Side-chain swaps in a minibinder for a ricin B lectin domain protein

The target was a ricin B lectin domain-containing protein from Gammaproteobacteria.

Target sequence: MRNNIMRLIQWAPIAGLCAAIAFIPSANATDIKQIENVGTKKCLDVPSGNTADHVKIQQYTCRWSAGDPLRNIQQWELTPIRGHTQFRNVRTGKCLDVPNLSVDNKVKIQQYQCRNSSDVLVFAQLWDINPVGGKLQIRSVASGKCLDIPSGSTNNHVLVQQYTCRQGSDPWFIKAQAWTIK

Starting binder sequence: MIIVYVKRPMSKEVVIRLARILVREAGPGWSATIEKEVIDGEPVFIVRVSNDDGDETIYYIPKEKD

Co-folded model of the target and the binder:
Amino acid sequence: MRNNIMRLIQWAPIAGLCAAIAFIPSANATDIKQIENVGTKKCLDVPSGNTADHVKIQQYTCRWSAGDPLRNIQQWELTPIRGHTQFRNVRTGKCLDVPNLSVDNKVKIQQYQCRNSSDVLVFAQLWDINPVGGKLQIRSVASGKCLDIPSGSTNNHVLVQQYTCRQGSDPWFIKAQAWTIK
Amino acid sequence: MIIVYVKRPMSKEVVIRLARILVREAGPGWSATIEKEVIDGEPVFIVRVSNDDGDETIYYIPKEKD
């Protein structure tokens, strides 16, 4: 993951005063996304906006409206660290985290206090976002496993896990491990 | 030679996982050793990540109590 500072500064006048505010993105504003599973149509979500460490991450019906006061439970700030991506939840301030650097399948993904690059345990919070078959696959740097919805279940409240990464030709890629970030 | 003093204690299992990550992130030609020592009365893991060219980083990691 590259430093994106140069992409974020756009000084050209885009429109007159009545339209200009929307055209000067801040680094924080351009990095805030929702993460939707292609197969389930649900979004990465912190249950009840719970701010505690170790809270397991779920999928829940996507909240797309800017006027929805709970949308920030599903909004994540993406930050480059050590050439990888850290995901910080906008509501809770906590980061997407693989418990104990576990390498096992079916381990439920949690939130935890965000670590910076000086902390070697930051690798539990680092992810690679790779295009696969026109969708995105999100792989843990710590485990080499991929963010996954167990059994491709479409239900709300299903806890997100890590699992062996599927190739794009595997029907379980689309059902469980394919994401869009918008 | 780079020396890193890690503040957060870790279990042996986590240290092994971390060493594997550090080798993978360093790339081809890198390897690691893990030793346990007692320094000033406290158990410490020593992780040495090195290559054939003599480059190395040594991590001192306090052992998490059982």

All structures and binding outcomes described here were predicted by computer, and none was measured.

The first design swapped the binder's Arg17 to Thr and Glu25 to Tyr, both in helix 1. Arg17 had hydrogen-bonded to the backbone of target Asn100 and lain against Leu101 and Ser102, while Glu25 had hydrogen-bonded to target His84 and touched Phe123. Predicted affinity fell sharply, so the starting sequence remained the baseline, the best design so far. Thr17 reached only Leu101, and Tyr25 rested against Arg82, His84 and Phe123. Both hydrogen bonds were gone, and either loss could have mattered.

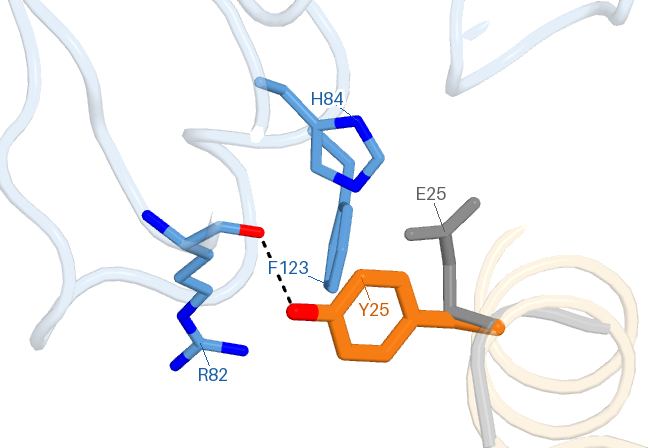
Glu25 to Tyr near target Arg82, His84 and Phe123, with the old binder overlaid on the new pose, the old side chain gray, the new one orange and target residues blue. In every panel, a dashed line is a polar contact in that particular model; the text counts only contacts that most of the models share.

The second design paired Leu18 to Ile with Glu25 to Leu. In the baseline, Leu18 sat against target Leu101 and Val120, and Glu25 bonded to His84. Computed binding went down. The binder shifted, with Ile18 keeping the same partners and Leu25 touching Phe123 and Val141. Leucine's side chain cannot hydrogen-bond to His84, a plausible cost, though the swaps were not separated.

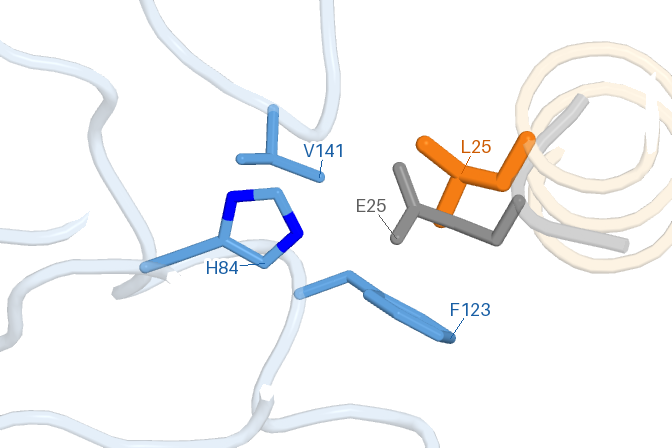
Glu25 to Leu beside target His84, Phe123 and Val141.

Next came Arg17 to Gln with Leu18 to Phe, changing neighboring helix residues that both touched target Leu101. This design was predicted to bind far more weakly. Its placement on the target was too uncertain for contacts to explain the result.

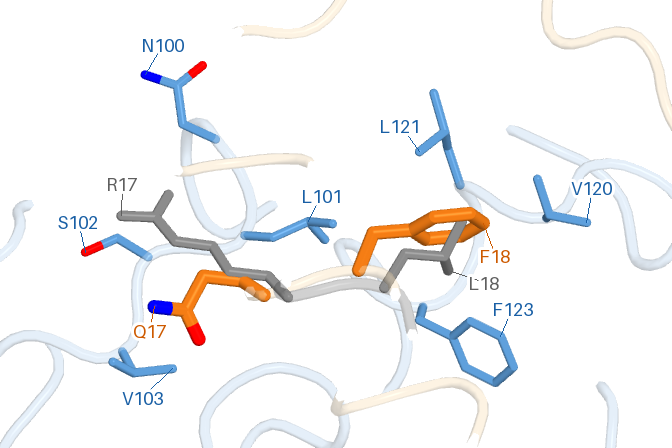
Arg17 to Gln and Leu18 to Phe near target Asn100, Leu101, Val120 and Phe123.

The fourth design swapped Arg17 to Ala and Arg20 to Ile. Arg17 had reached the target's Asn100 to Ser102 loop, whereas Arg20 had no consistent partner. The pair came out behind in the prediction. Ala17 only grazed Leu101, while Ile20 and the binder's Val23 both met target Ile9. These new contacts apparently could not make up for losing arginine's reach at position 17.

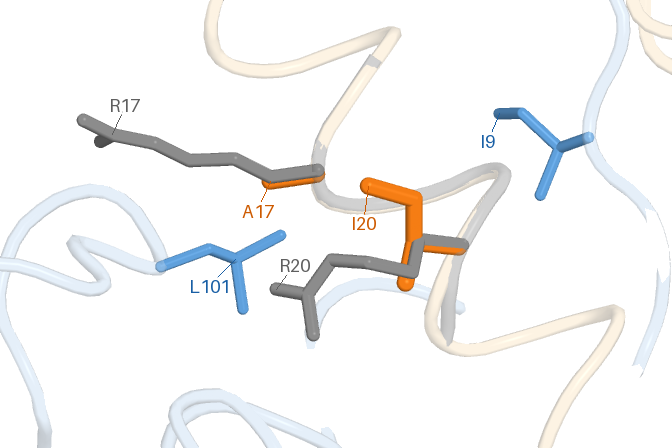
Arg17 to Ala and Arg20 to Ile with target Ile9 and Leu101, the old binder overlaid on the new pose.

In the fifth design, Ile21 to Tyr accompanied Leu22 to Tyr. Ile21 had nestled among target Leu101, Phe123 and Ala142, and Leu22 had touched Phe123. Computed binding dropped steeply. No reliable placement emerged, so it is only a guess that two bulky rings with polar tips crowded this hydrophobic patch.

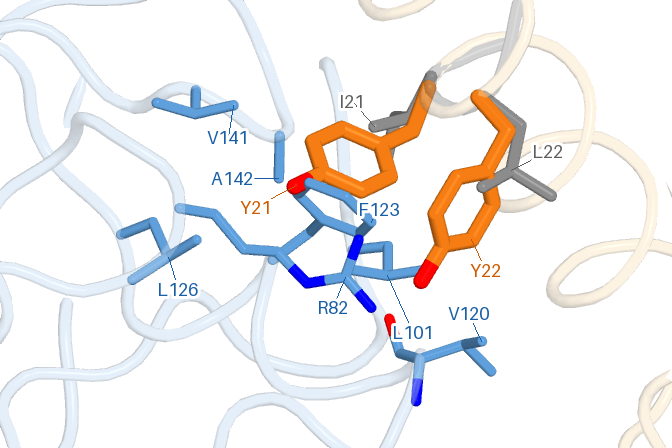
Ile21 to Tyr and Leu22 to Tyr near target Leu101, Phe123 and Ala142, the variant overlaid on the earlier pose.

Leu18 to Phe was then tried alone, replacing the residue that spanned target Leu101 and Val120. Predicted affinity fell. The binder moved, and Phe18 kept Val120 but lost Leu101, suggesting that a rigid ring fitted here less well than leucine.

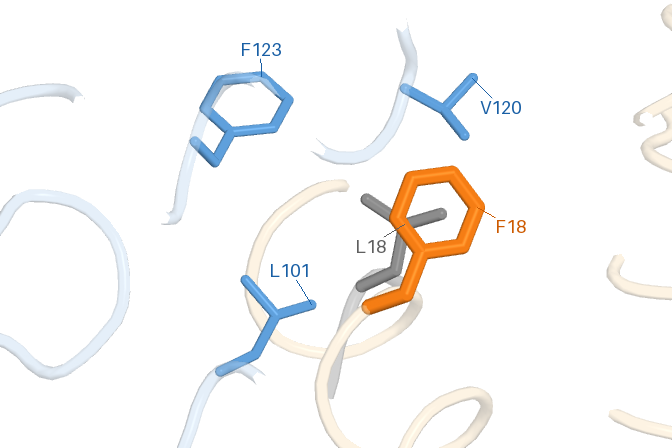
Leu18 to Phe beside target Leu101, Val120 and Phe123.

The seventh design combined Val6 to Phe, at a loop position touching target Val120, with Arg17 to Thr, at the position bonded to Asn100. It was predicted to bind more weakly. Phe6 found no new partner, and Thr17 merely brushed Leu101 and Val103. The binder's Arg8 also left Leu121, and its Ile21 left Leu101. Shortening residue 17 was again a suspect, although Phe6 may have contributed.

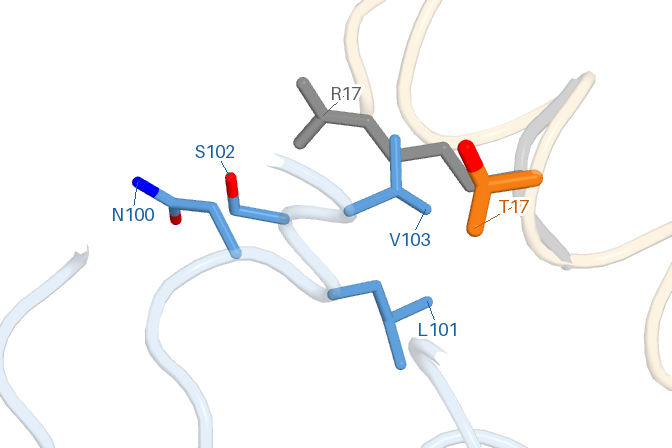
Arg17 to Thr beside target Asn100, Leu101, Ser102 and Val103.

The eighth design swapped Lys12 to Glu in helix 1, where the lysine had no lasting contact with the target. Predicted affinity rose, and this became the baseline. Glu12 had no lasting contact either, but the binder's Arg20 now touched target Ile9, and its Val23 touched Ile9 and Gln10. A negative charge may have been more welcome near target Arg7, though no direct contact explained the gain.

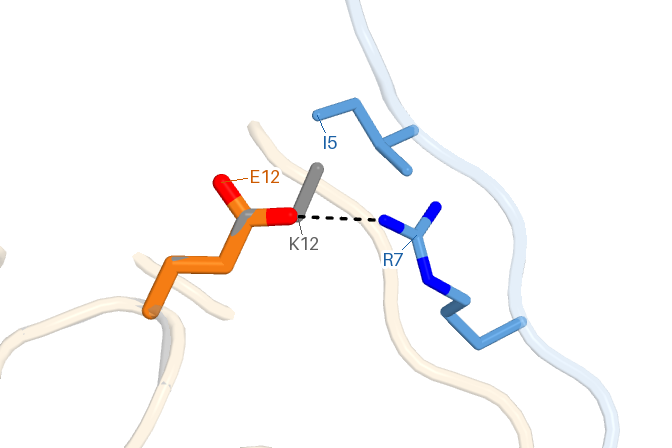
Lys12 to Glu near target Ile5 and Arg7, the old binder overlaid on the new pose.

On this Glu12 baseline, Lys36 to Leu changed a residue in strand 2 that had only skimmed target Asn3 and Asn4. Computed binding stayed about level, and the swap was not kept. Leu36 lightly brushed Asn4 and Met6, so the position probably contributed little with either side chain.

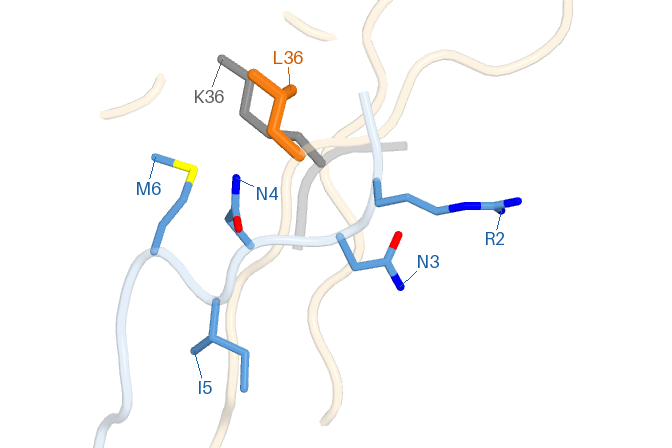
Lys36 to Leu beside target residues Arg2 through Met6.

The tenth design swapped Gly27 to Phe, in a loop that grazed target Trp11. It came out behind in the prediction. Phe27 found no stable partner, and the binder shifted, gaining contacts with Asn100, Leu101 and Val141 while its Arg20 and Val23 left Ile9 and its Leu22 left Phe123. Glycine allows backbone angles that other residues resist, and the loop may have needed that freedom.

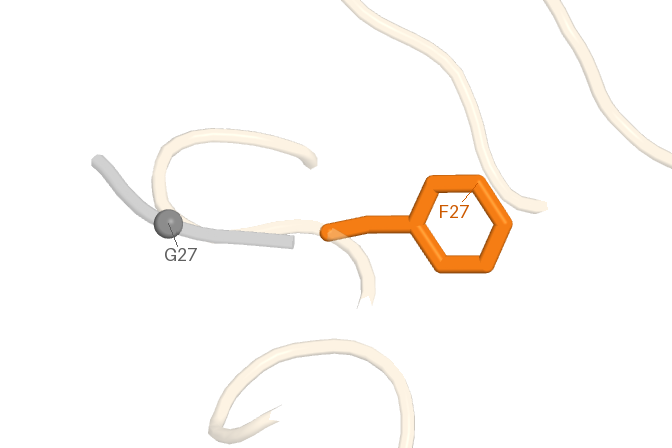
Gly27 to Phe, with the old binder overlaid on the new pose and no target residue near enough to draw.

Glu25 to Tyr returned as a single swap, replacing the side chain that bonded to target His84 and touched Phe123. Predicted affinity fell a long way. Tyr25 kept Phe123 and hydrogen-bonded to the backbone of Arg82 instead. The new bond seemed a poor substitute for the one to His84.

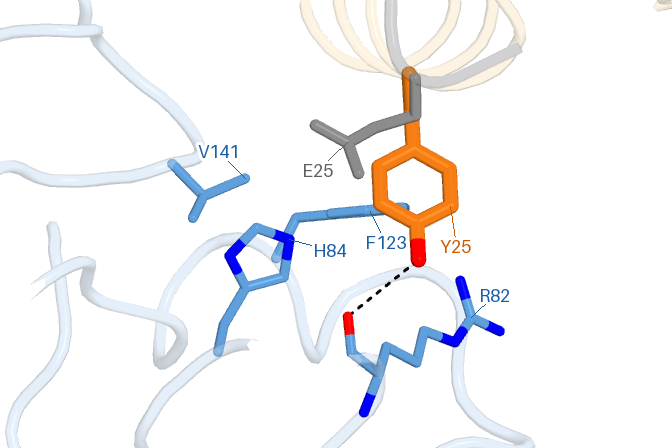
Glu25 to Tyr among target Arg82, His84, Phe123 and Val141.

The twelfth design joined Ile16 to Glu with Lys36 to Leu. Ile16 had faint contact with target Arg7 and Ile9, as Lys36 did with Asn3 and Asn4. Predicted affinity was essentially unchanged, and the baseline stood. Glu16 formed a salt bridge with Arg7, and the backbone of Leu36 hydrogen-bonded to Asn4. Exposed polar pairs must compete with water, which may be why these brought no net gain.

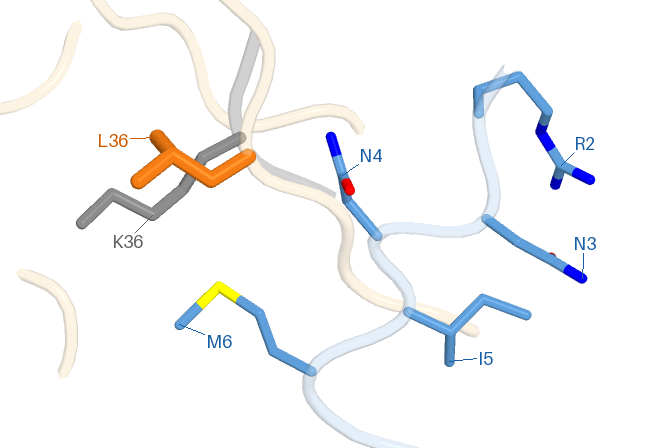
Lys36 to Leu alongside target Asn3, Asn4 and Met6.

Glu12 to Tyr and Arg20 to Tyr followed. Glu12 had no regular partner, and Arg20 lay against target Ile9. Computed binding went down. Tyr12 touched Met6 and hydrogen-bonded to its backbone, and Tyr20 kept Ile9 while bonding to Arg7, but the binder's Leu22 lost Phe123. Giving up that contact or the charge of Glu12 may have outweighed the additions.

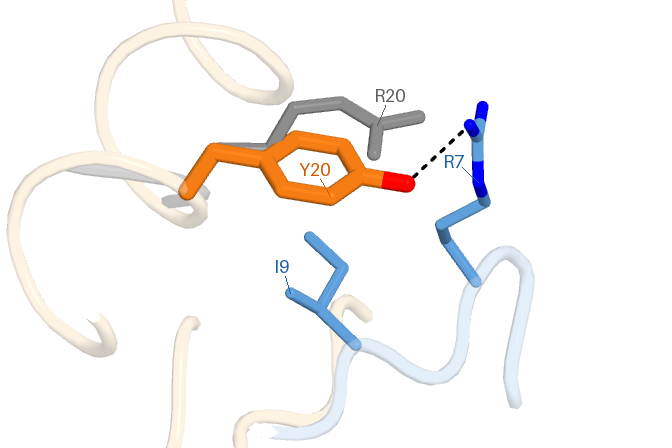
Arg20 to Tyr beside target Arg7 and Ile9.

The fourteenth design swapped Glu25 to Val, again at the binder's link to target His84 and Phe123. It was predicted to bind much more weakly. Val25 retained only Phe123, although the binder's Arg24 gained hydrogen bonds to Trp11 and Ala142. Tyrosine, leucine and valine had all lacked the His84 bond, which pointed to that bond as the value of glutamate. Valine's poor fit in helices may have added to the cost.

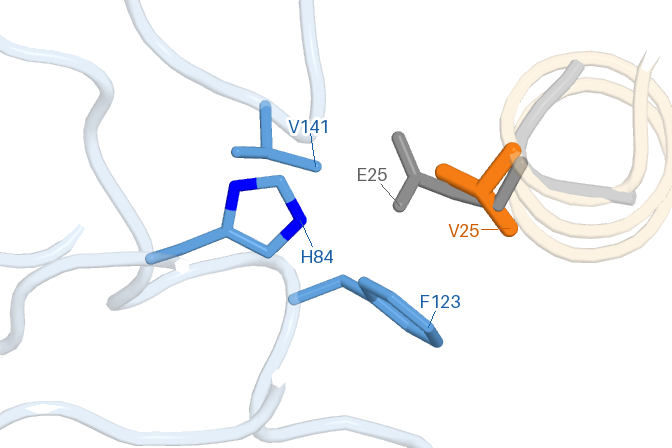
Glu25 to Val near target His84, Phe123 and Val141.

Another design combined Arg8 to Lys with Glu37 to Trp. Arg8, in a loop, touched target Leu121 and sat near the like charge of Arg115, while Glu37, in strand 2, hydrogen-bonded to target Asn4. Predicted affinity fell. Lys8 kept the positive charge but lost Leu121, and Trp37 made no dependable contact. Each swap gave something up, so neither could be singled out.

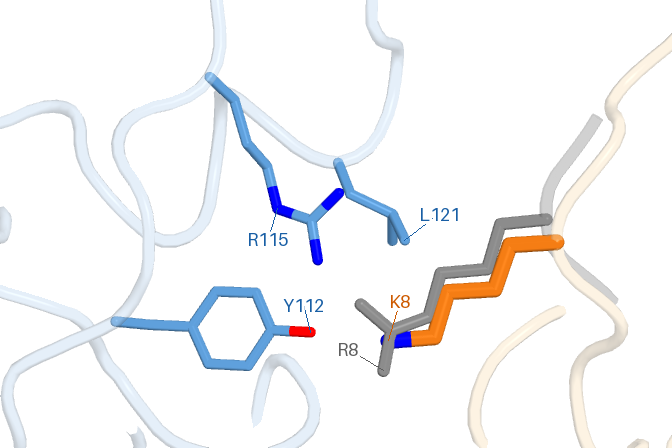
Arg8 to Lys near target Tyr112, Arg115 and Leu121.

The sixteenth design swapped Arg24 to Trp in helix 1. The arginine had touched target Ile14 and hydrogen-bonded to the backbone of Val141. This design came out far behind in the prediction. Trp24 lay against Ile14 and Leu17, with its backbone bonded to Trp11, but the Val141 bond disappeared. The neighboring Glu25 also traded target His84 for a salt bridge with Arg82, so the bulky ring probably disturbed both polar anchors.

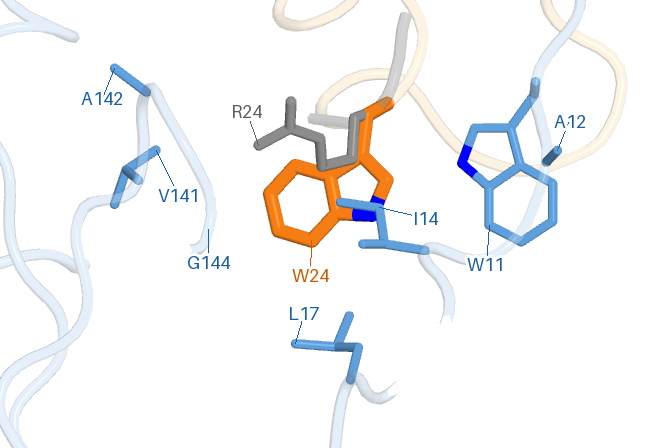
Arg24 to Trp among target Trp11, Ile14, Leu17 and Val141.

The seventeenth design paired Arg8 to Glu with Lys36 to Leu. Arg8 had rested on target Leu121 near Arg115, and Lys36 had skimmed Asn3 and Asn4. Predicted affinity rose sharply, and both swaps were kept. Glu8 held on to Leu121 and formed a salt bridge with Arg115, despite the nearby negative charge of Asp119. The binder's Val6, Val14 and Leu18 gained contact with target Val120, Asn100 and Leu101, respectively. Leu36 remained peripheral and had made little difference alone, so turning repulsion into attraction at position 8 was the likely cause.

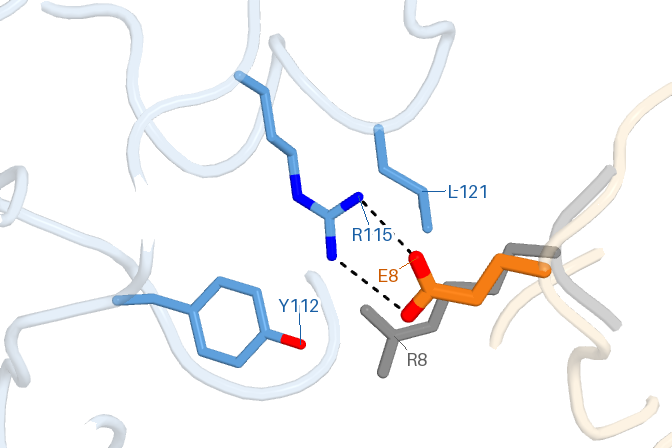
Arg8 to Glu beside target Tyr112, Arg115 and Leu121.

That design was the best overall, carrying Arg8 to Glu, Lys12 to Glu and Lys36 to Leu. It had a confidently modelled interface and was predicted to bind far more tightly than the starting binder.

Final binder sequence: MIIVYVKEPMSEEVVIRLARILVREAGPGWSATIELEVIDGEPVFIVRVSNDDGDETIYYIPKEKD

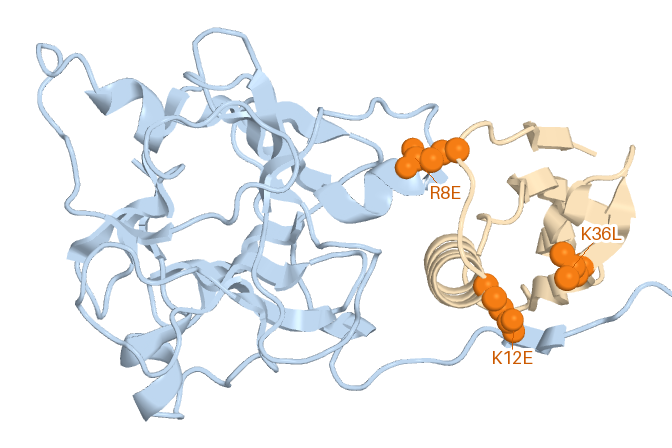
The whole final complex, with the target pale blue, the binder pale orange and side chains that differ from the start as orange spheres.

For this target, the predictions favored glutamate at binder position 8, opposite target Arg115, and at position 25, bonded to His84. They also preferred glutamate to lysine at 12, for less clear reasons. Long arginines at 17 and 24 supplied hydrogen bonds to the backbones of target Asn100 and Val141, though position 17 was never changed alone. Aliphatic side chains at 18 and 21 suited the hydrophobic surface formed by target Leu101, Val120 and Phe123. In the final model, the binder's Trp30, Ala32 and Ile34 also made backbone hydrogen bonds along the target's Met6 to Trp11 stretch, while position 36 accepted lysine or leucine.

The predictions argued against a positive charge at 8, shorter residues at 17, hydrophobic replacements for Glu25, and aromatic rings at 18, 24, 27 or the 21 and 22 pair. They favored matching the target's charges while preserving the existing hydrogen bonds, since extra contacts alone often left computed binding unchanged or weaker.